Y24 was the most distinctive residue of this site: an aromatic side chain on a target helix, with I27 and F31 further along the same helix and the loops holding V71, V72, P96, G97 and A98 close by. It belonged to a CoA-binding protein from an Acidimicrobiia bacterium, and the sequence used may be one domain of it. Around this mostly nonpolar center lay a basic rim of K23, R30, K34 and K35, and a further patch formed by M121, V122 and N125. Every structure and every binding effect described here was computed; none was measured in an experiment.

The target sequence: MRDLLKDKQTSVAVVGATDSPGKYGGIIYRFLKKKGYVVWAVNPNTETVDGDPAQPHLEDLPSQPDIIDFVVPADVGKVVAEEVIELGWDNVWLQPGAESPDLIDVLRETGISTIHDDCIMVQVNQIPG

The binder was a 63-residue minibinder, and this starting design was the first baseline: MFKYTNEDFEEFFELIAEFFKRNNDLPDEEYEKKFREYFKEQGFDYDPIEFFEEYLDQLDEEN

Structure prediction before any mutation:
Amino acid sequence: MRDLLKDKQTSVAVVGATDSPGKYGGIIYRFLKKKGYVVWAVNPNTETVDGDPAQPHLEDLPSQPDIIDFVVPADVGKVVAEEVIELGWDNVWLQPGAESPDLIDVLRETGISTIHDDCIMVQVNQIPG
Amino acid sequence: MFKYTNEDFEEFFELIAEFFKRNNDLPDEEYEKKFREYFKEQGFDYDPIEFFEEYLDQLDEEN
Repeated sequence: MRDLLKDKQTSVAVVGATDSPGKYGGIIYRFLKKKGYVVWAVNPNTETVDGDPAQPHLEDLPSQPDIIDFVVPADVGKVVAEEVIELGWDNVWLQPGAESPDLIDVLRETGISTIHDDCIMVQVNQIPG
Repeated sequence: MFKYTNEDFEEFFELIAEFFKRNNDLPDEEYEKKFREYFKEQGFDYDPIEFFEEYLDQLDEEN
């Protein structure tokens, strides 16, 4: 999953993206967009993020994202993870603070590639170019 | 020359992740104030919201 970040055509769905200043999901969204990735905002509570349309659910996205980045509390993330499983999608990245033991176990037992307790921005910033 | 160092960026990314761990359900009205207070308490030299905006501008100069 981390190797996908070497390709700037990689798509990242940011679950919990928002425009509120200083919010982790909004900072991640704008950072990845600025770095040149394809970014999609998933948040049922907002219509736009950084001037782009936000979708309420993963199924509303144009296609399967290469990475599904969770920037929501673990209780919310469990609901979103059920949608990932139902869609048959893969590659979930749980930001620090978005994970719980139960959420990690459900994803991995289903066979979904899962990263947790690692900031996607730190990883992107370590990639040359 | 860039205004901010790589250490500043690395510190910012670590602090925002730690803040989210502690405060992932704050109301929007309280969030910005607590976010700034957290960064100040941790010894970050800059206003974190202004820092991030200027960081994004700095990336434009690299591209």

In its modelled complex, the binder's helix 1 supplied F12, F13, I16, A17, F20 and K21. F20 lay against target Y24, V71, V72, G97 and A98, while F13 met F31, M121, V122 and N125. Helix 2 placed D28 by K23 and F35 by G22. Helix 3 ran along the basic rim, with F52 on I27, R30 and F31, E53 paired with R30, and D60 paired with K34.

The first variant carried F20->W on helix 1 and F35->W on helix 2. Where both changes were made, this binder's predicted affinity was preserved, and the baseline stood. W20 kept all of F20's contacts and added P96; W35 kept G22 and reached P21. Elsewhere, K21 lost its salt bridge with target D117 and N24 its hydrogen bond to the backbone of G97. These losses may have offset the added aromatic surface.

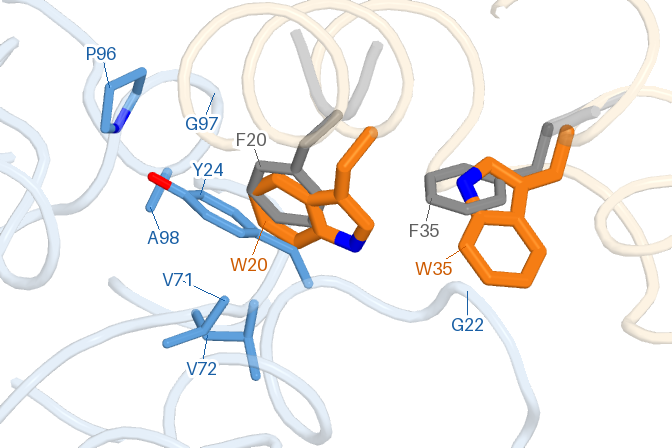
Close-up of F20->W and F35->W near target residues Y24, V71, V72, P96, G97, A98 and G22, with old side chains gray, new ones orange and the target blue. Throughout, dashed lines are the polar contacts of just the one model drawn; a bond that most other predictions lack is treated as absent in the text.

The next variant paired I16->M with F20->L, both on helix 1. With the two applied to the baseline, binding was predicted to go down, and neither was kept. M16 still met Y24 and I27, as I16 had. L20, however, held only Y24 and lost V71, V72, G97 and A98. The smaller, non-aromatic side chain probably left the loops poorly covered, though the pair was not separated.

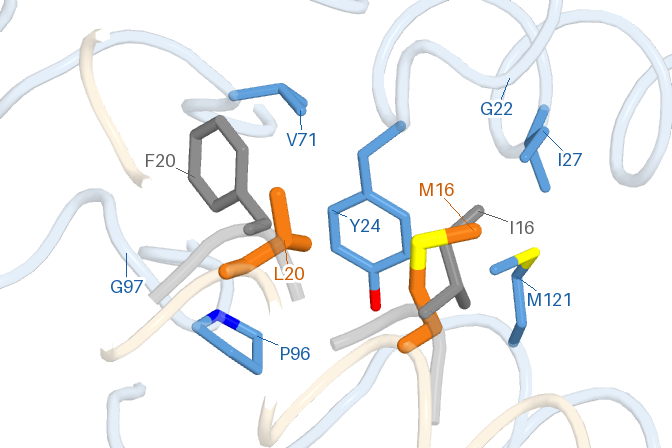
Close-up of I16->M and F20->L near target residues Y24, I27, V71, G97 and others.

Another variant joined I16->K on helix 1 to F35->I on helix 2. Here the pair lowered predicted binding, and the baseline was unchanged. K16 still touched Y24 and I27, and its side chain gained a hydrogen bond to the backbone of G22. I35 made only slight contact with G22, where F35 had rested. A likely reason is that a charged lysine suited the nonpolar surface of Y24 and I27 poorly, despite its new hydrogen bond.

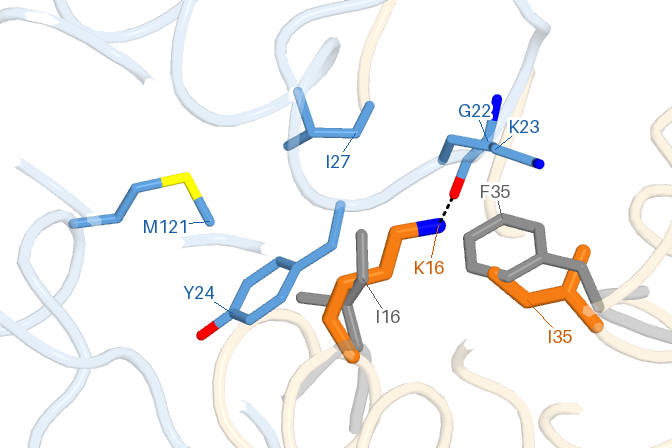
Close-up of I16->K and F35->I near target residues G22, K23, Y24 and I27.

N6->K, near the start of helix 1, was then combined with D60->E on helix 3. Where these changes were made, the binder's affinity was again predicted to hold level, and the baseline stayed in place. Neither N6 nor K6 had a steady contact with the target. E60 kept the salt bridge with K34, as expected when one acid replaces another.

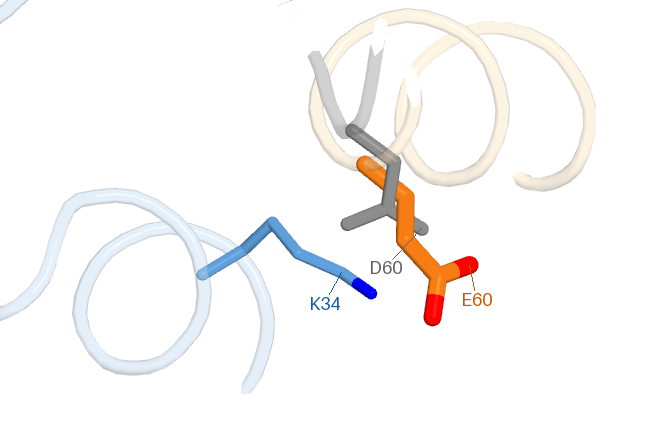
Close-up of D60->E beside target residue K34.

F20->W returned, this time with Y55->M on helix 3. With both applied, binding was predicted to go up by a large margin, and this variant became the new baseline. W20 again covered Y24, V71, V72, G97 and A98 and added P96. M55 stayed on F31, as Y55 had. The backbone of N6 now hydrogen-bonded to N125, and E10 met V122, while Y31 lost its hydrogen bond to the backbone of G22. Broader aromatic cover over the loops may have contributed, but F20->W had shown no such gain beside F35->W, so the credit cannot be assigned to either change.

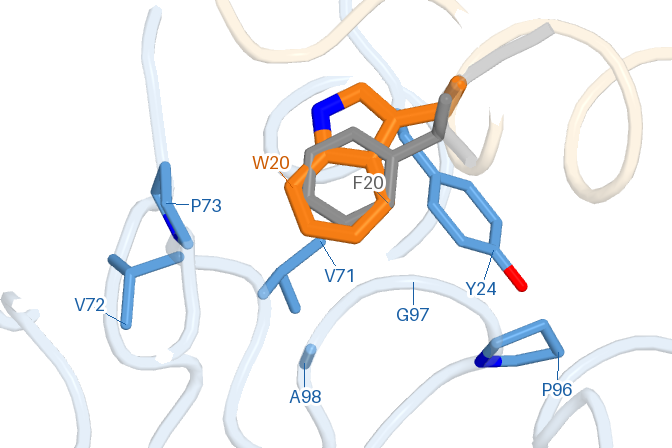
Close-up of F20->W near target residues Y24, V71, V72, P96, G97 and A98.

On the new baseline, E14->Q on helix 1 was tried with F52->Y on helix 3. Here the pair kept predicted binding steady, and neither change was adopted. Q14 settled against V122, which E14 had only grazed. Y52 kept I27 and gained side-chain hydrogen bonds to the backbone of I27 and F31, but gave up R30. M55 also lost F31, so gains and losses may have balanced.

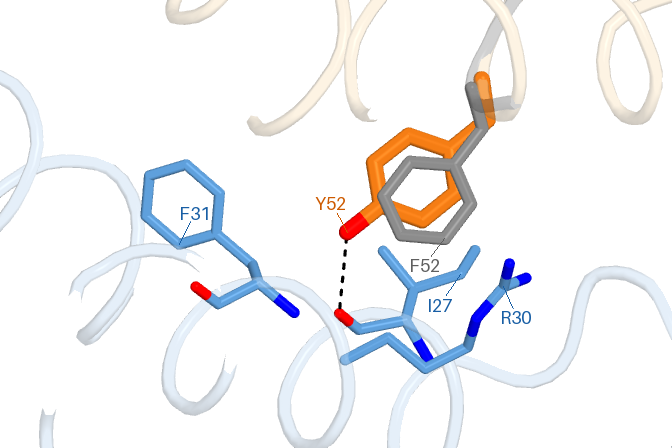
Close-up of F52->Y near target residues I27, R30 and F31.

A helix 2 variant combined D28->L with F35->D. Where both were made, predicted affinity was preserved, and the baseline remained. D28 had hydrogen-bonded to S20 and formed a salt bridge with K23; L28 kept only nonpolar contact with the two. D35 made little contact with G22. That so little changed suggests neither the K23 salt bridge nor the F35 aromatic ring was essential, although one change could have masked the other.

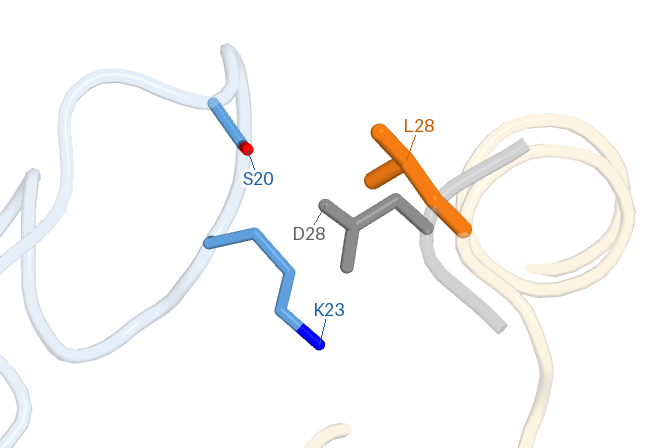
Close-up of D28->L beside target residues S20 and K23.

F13->L on helix 1 was next paired with F52->I on helix 3. With these applied, binding was predicted to go down steeply, and the baseline was kept. L13 held M121 and V122 but lost F31 and N125. I52 held I27 but lost R30, and the backbone hydrogen bond from N6 to N125 disappeared. Two smaller side chains probably filled the site less well; which mattered more was not resolved.

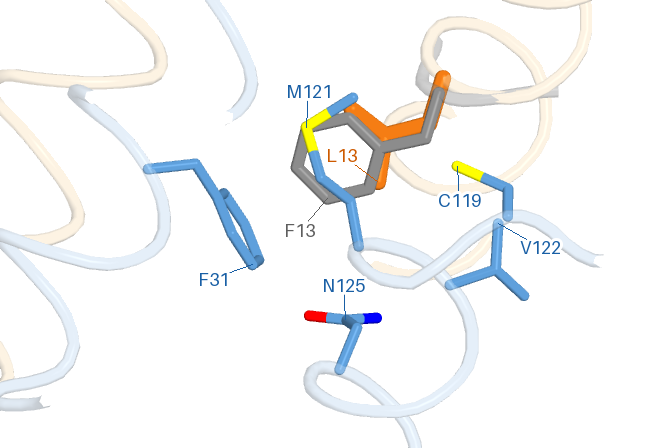
Close-up of F13->L near target residues F31, M121, V122 and N125.

E10->D on helix 1 then accompanied F52->E on helix 3. Here the pair raised predicted binding, a plain gain, and the variant became the baseline. D10 hydrogen-bonded to N125, whereas E10 had met V122 and Q126. E52 kept I27 and formed a salt bridge with R30, although neighboring E53 lost its own. An acid facing the basic R30 made chemical sense, but the contribution of E10->D was not isolated.

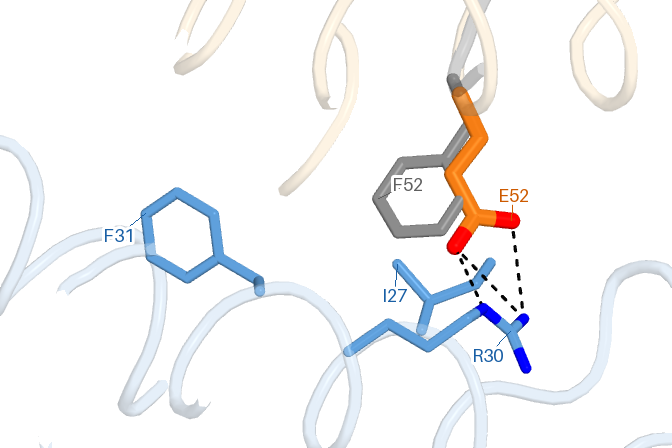
Close-up of F52->E near target residues I27, R30 and F31.

Against this baseline, N6->K on helix 1 was joined to N24->Q in the loop after that helix. Where both were made, the binder's predicted affinity held steady, and neither was carried forward. K6 kept the backbone hydrogen bond to N125 and added side-chain hydrogen bonds to the backbone of N125 and I127. Q24 rested on P73 and bonded to the backbone of G97, both of which N24 had only grazed. The contacts do not explain why these additions brought no gain.

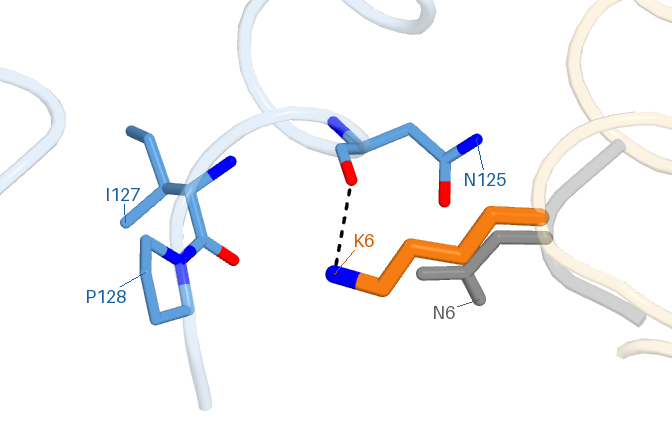
Close-up of N6->K near target residues N125, I127 and P128.

E14->N on helix 1 came with F35->L on helix 2. With both applied, binding was predicted to stay flat, and the baseline stood. N14 skimmed V122 much as E14 had, and L35 still covered G22. One nonpolar side chain had replaced another, and glycine offers no side chain to grip, which may be why the ring was not missed.

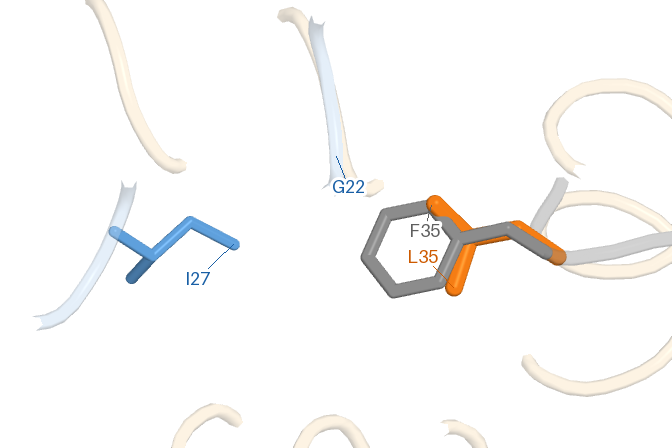
Close-up of F35->L near target residues G22 and I27.

Two helix 1 positions changed together in F13->A and I16->V. Here the pair lowered predicted binding, and the baseline was retained. A13 only grazed C119, M121 and V122, while V16 still met Y24 and I27. F9 moved onto F31, M121 and N125, but the hydrogen bonds from N6 and D10 to N125 were lost. Alanine was probably too small to fill the space F13 had occupied.

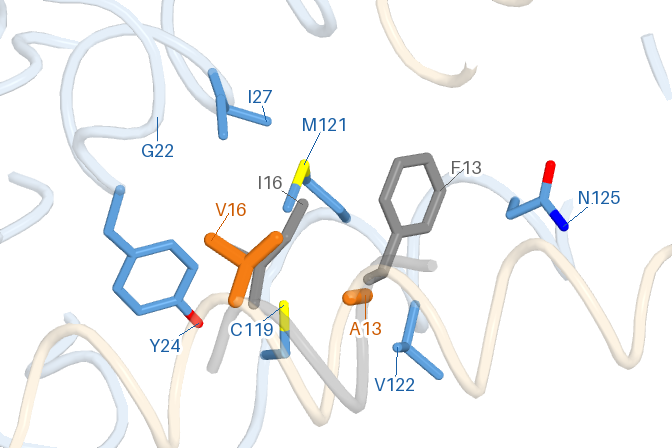
Close-up of F13->A and I16->V near target residues Y24, I27, C119, M121 and V122.

A17->K on helix 1 was combined with I49->P on helix 3. Where both were made, predicted affinity slipped badly, and the baseline was unchanged. K17 still touched Y24 and P96, and P49 still touched P21, but N6 and D10 lost their hydrogen bonds to N125. Proline tends to disrupt helices, so I49->P may have disturbed the binder's own fold; a bulky charge at position 17 could also have contributed.

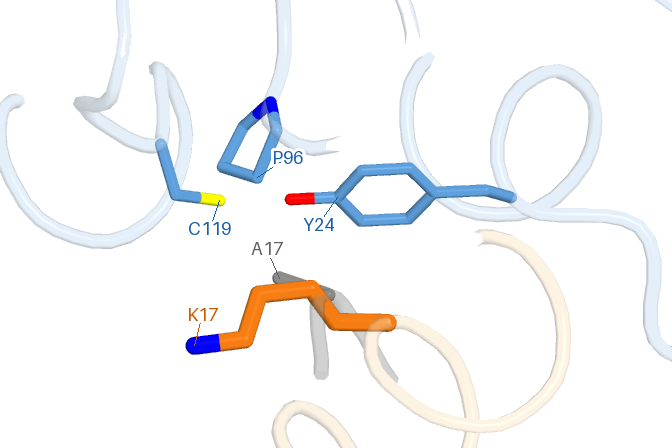
Close-up of A17->K near target residues Y24, P96 and C119.

The milder A17->S was then tried with L59->I on helix 3. With these applied, binding was predicted to stay flat, and the baseline held. S17 kept Y24 and P96, and I59 kept F31, K34 and K35. Both replacements were close in size to the originals, which fits the small effect.

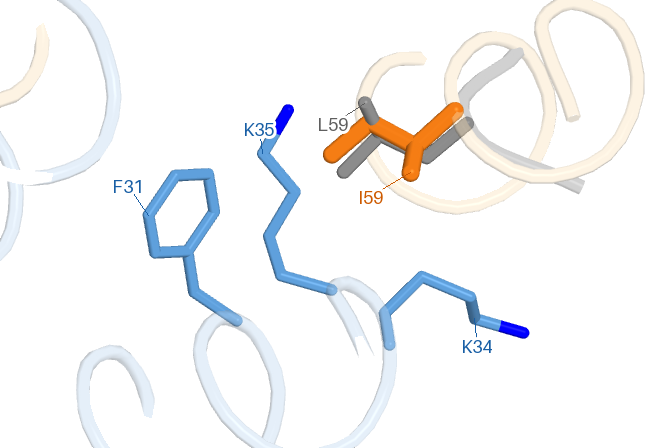
Close-up of L59->I near target residues F31, K34 and K35.

W20->M on helix 1 was paired with E52->W on helix 3. Here the pair lowered predicted binding drastically, and neither was kept. M20 retained only Y24, losing V71, V72, P96, G97 and A98. W52 met I27 and F31 but gave up the salt bridge with R30. Losing the broad aromatic surface at position 20 was a likely cause, with the lost charge pairing a possible second.

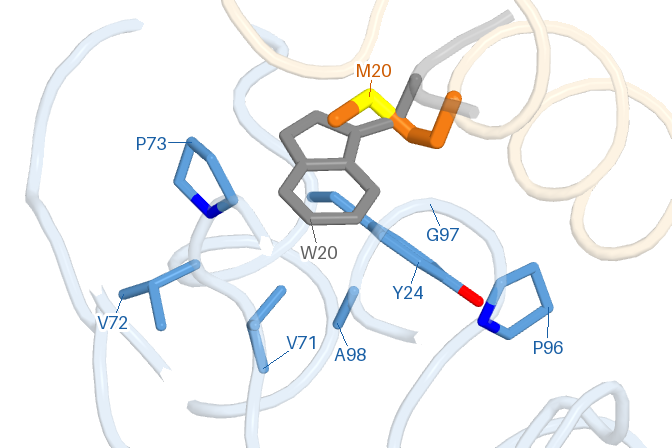
Close-up of W20->M near target residues Y24, V71, V72, P96, G97 and A98.

F12->N on helix 1 was joined to F35->Y on helix 2. Where both were made, the binder's predicted affinity fell sharply, and the baseline stayed. F12 had only skimmed I27, and N12 had no steady contact; Y35 still rested on G22. F13 lost N125 and L59 lost K35. These modest shifts do not fully explain so large a drop.

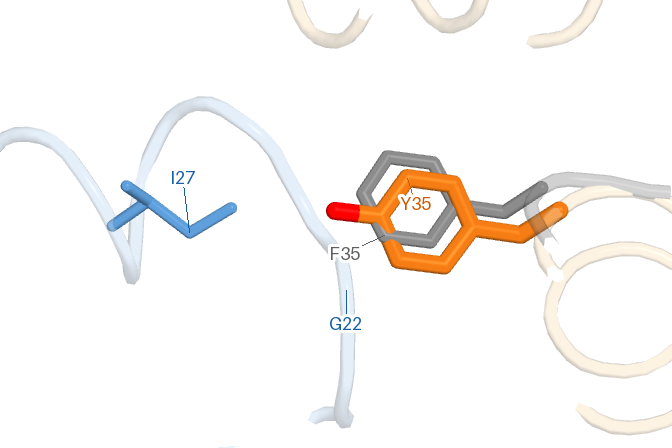
Close-up of F35->Y near target residues G22 and I27.

F13->R was made alongside I16->L, both on helix 1. With the two applied, binding was predicted to go down by a large margin, and the baseline was not replaced. R13 reached C119, M121 and V122 but lost F31 and N125; L16 kept Y24 and I27. The hydrogen bonds from N6 and D10 to N125 were lost as well. A charged arginine was probably a poor match for this largely nonpolar patch.

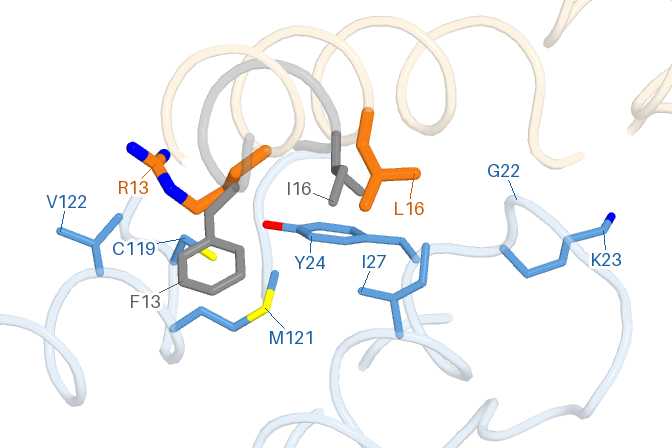
Close-up of F13->R and I16->L near target residues Y24, I27, C119, M121 and V122.

The best design overall was therefore the baseline carrying F20->W, Y55->M, E10->D and F52->E, predicted to bind far better than the starting design: MFKYTNEDFDEFFELIAEFWKRNNDLPDEEYEKKFREYFKEQGFDYDPIEFEEEMLDQLDEEN

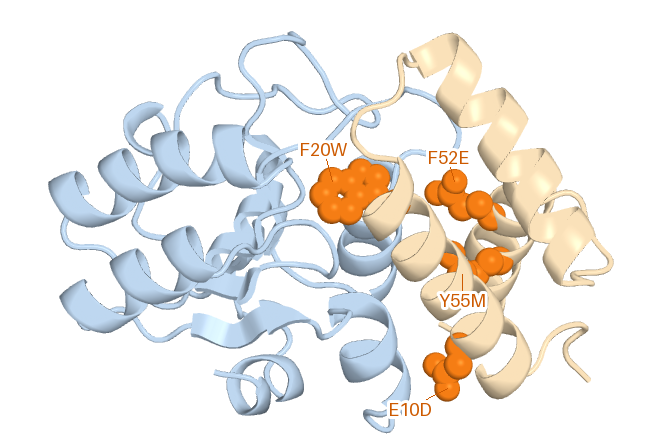
The whole final complex, with the target pale blue, the binder pale orange and the side chains that differ from the start shown as orange spheres.

For this target, the predictions favored a large aromatic side chain at position 20, ideally tryptophan, spanning Y24 and the loops around V71 and G97. Leucine and methionine there kept only Y24, and both variants fell. They also favored phenylalanine at 13, against F31, M121, V122 and N125; leucine, alanine and arginine all appeared in weaker variants, though never alone. I16 was best left in place over Y24 and I27, with the same caution, since each replacement was tested beside another change. At 17, a small residue was the safer choice.

Along the basic rim, acids suited positions 52 and 60, facing R30 and K34, and methionine served at 55 against F31. Position 35 was tolerant, as were 14 and 59 in the few changes tried, so they promised less. What the predictions advised against was shrinking the aromatic at 20, placing charge against the nonpolar surface around Y24 and M121, and, more tentatively, putting proline into helix 3.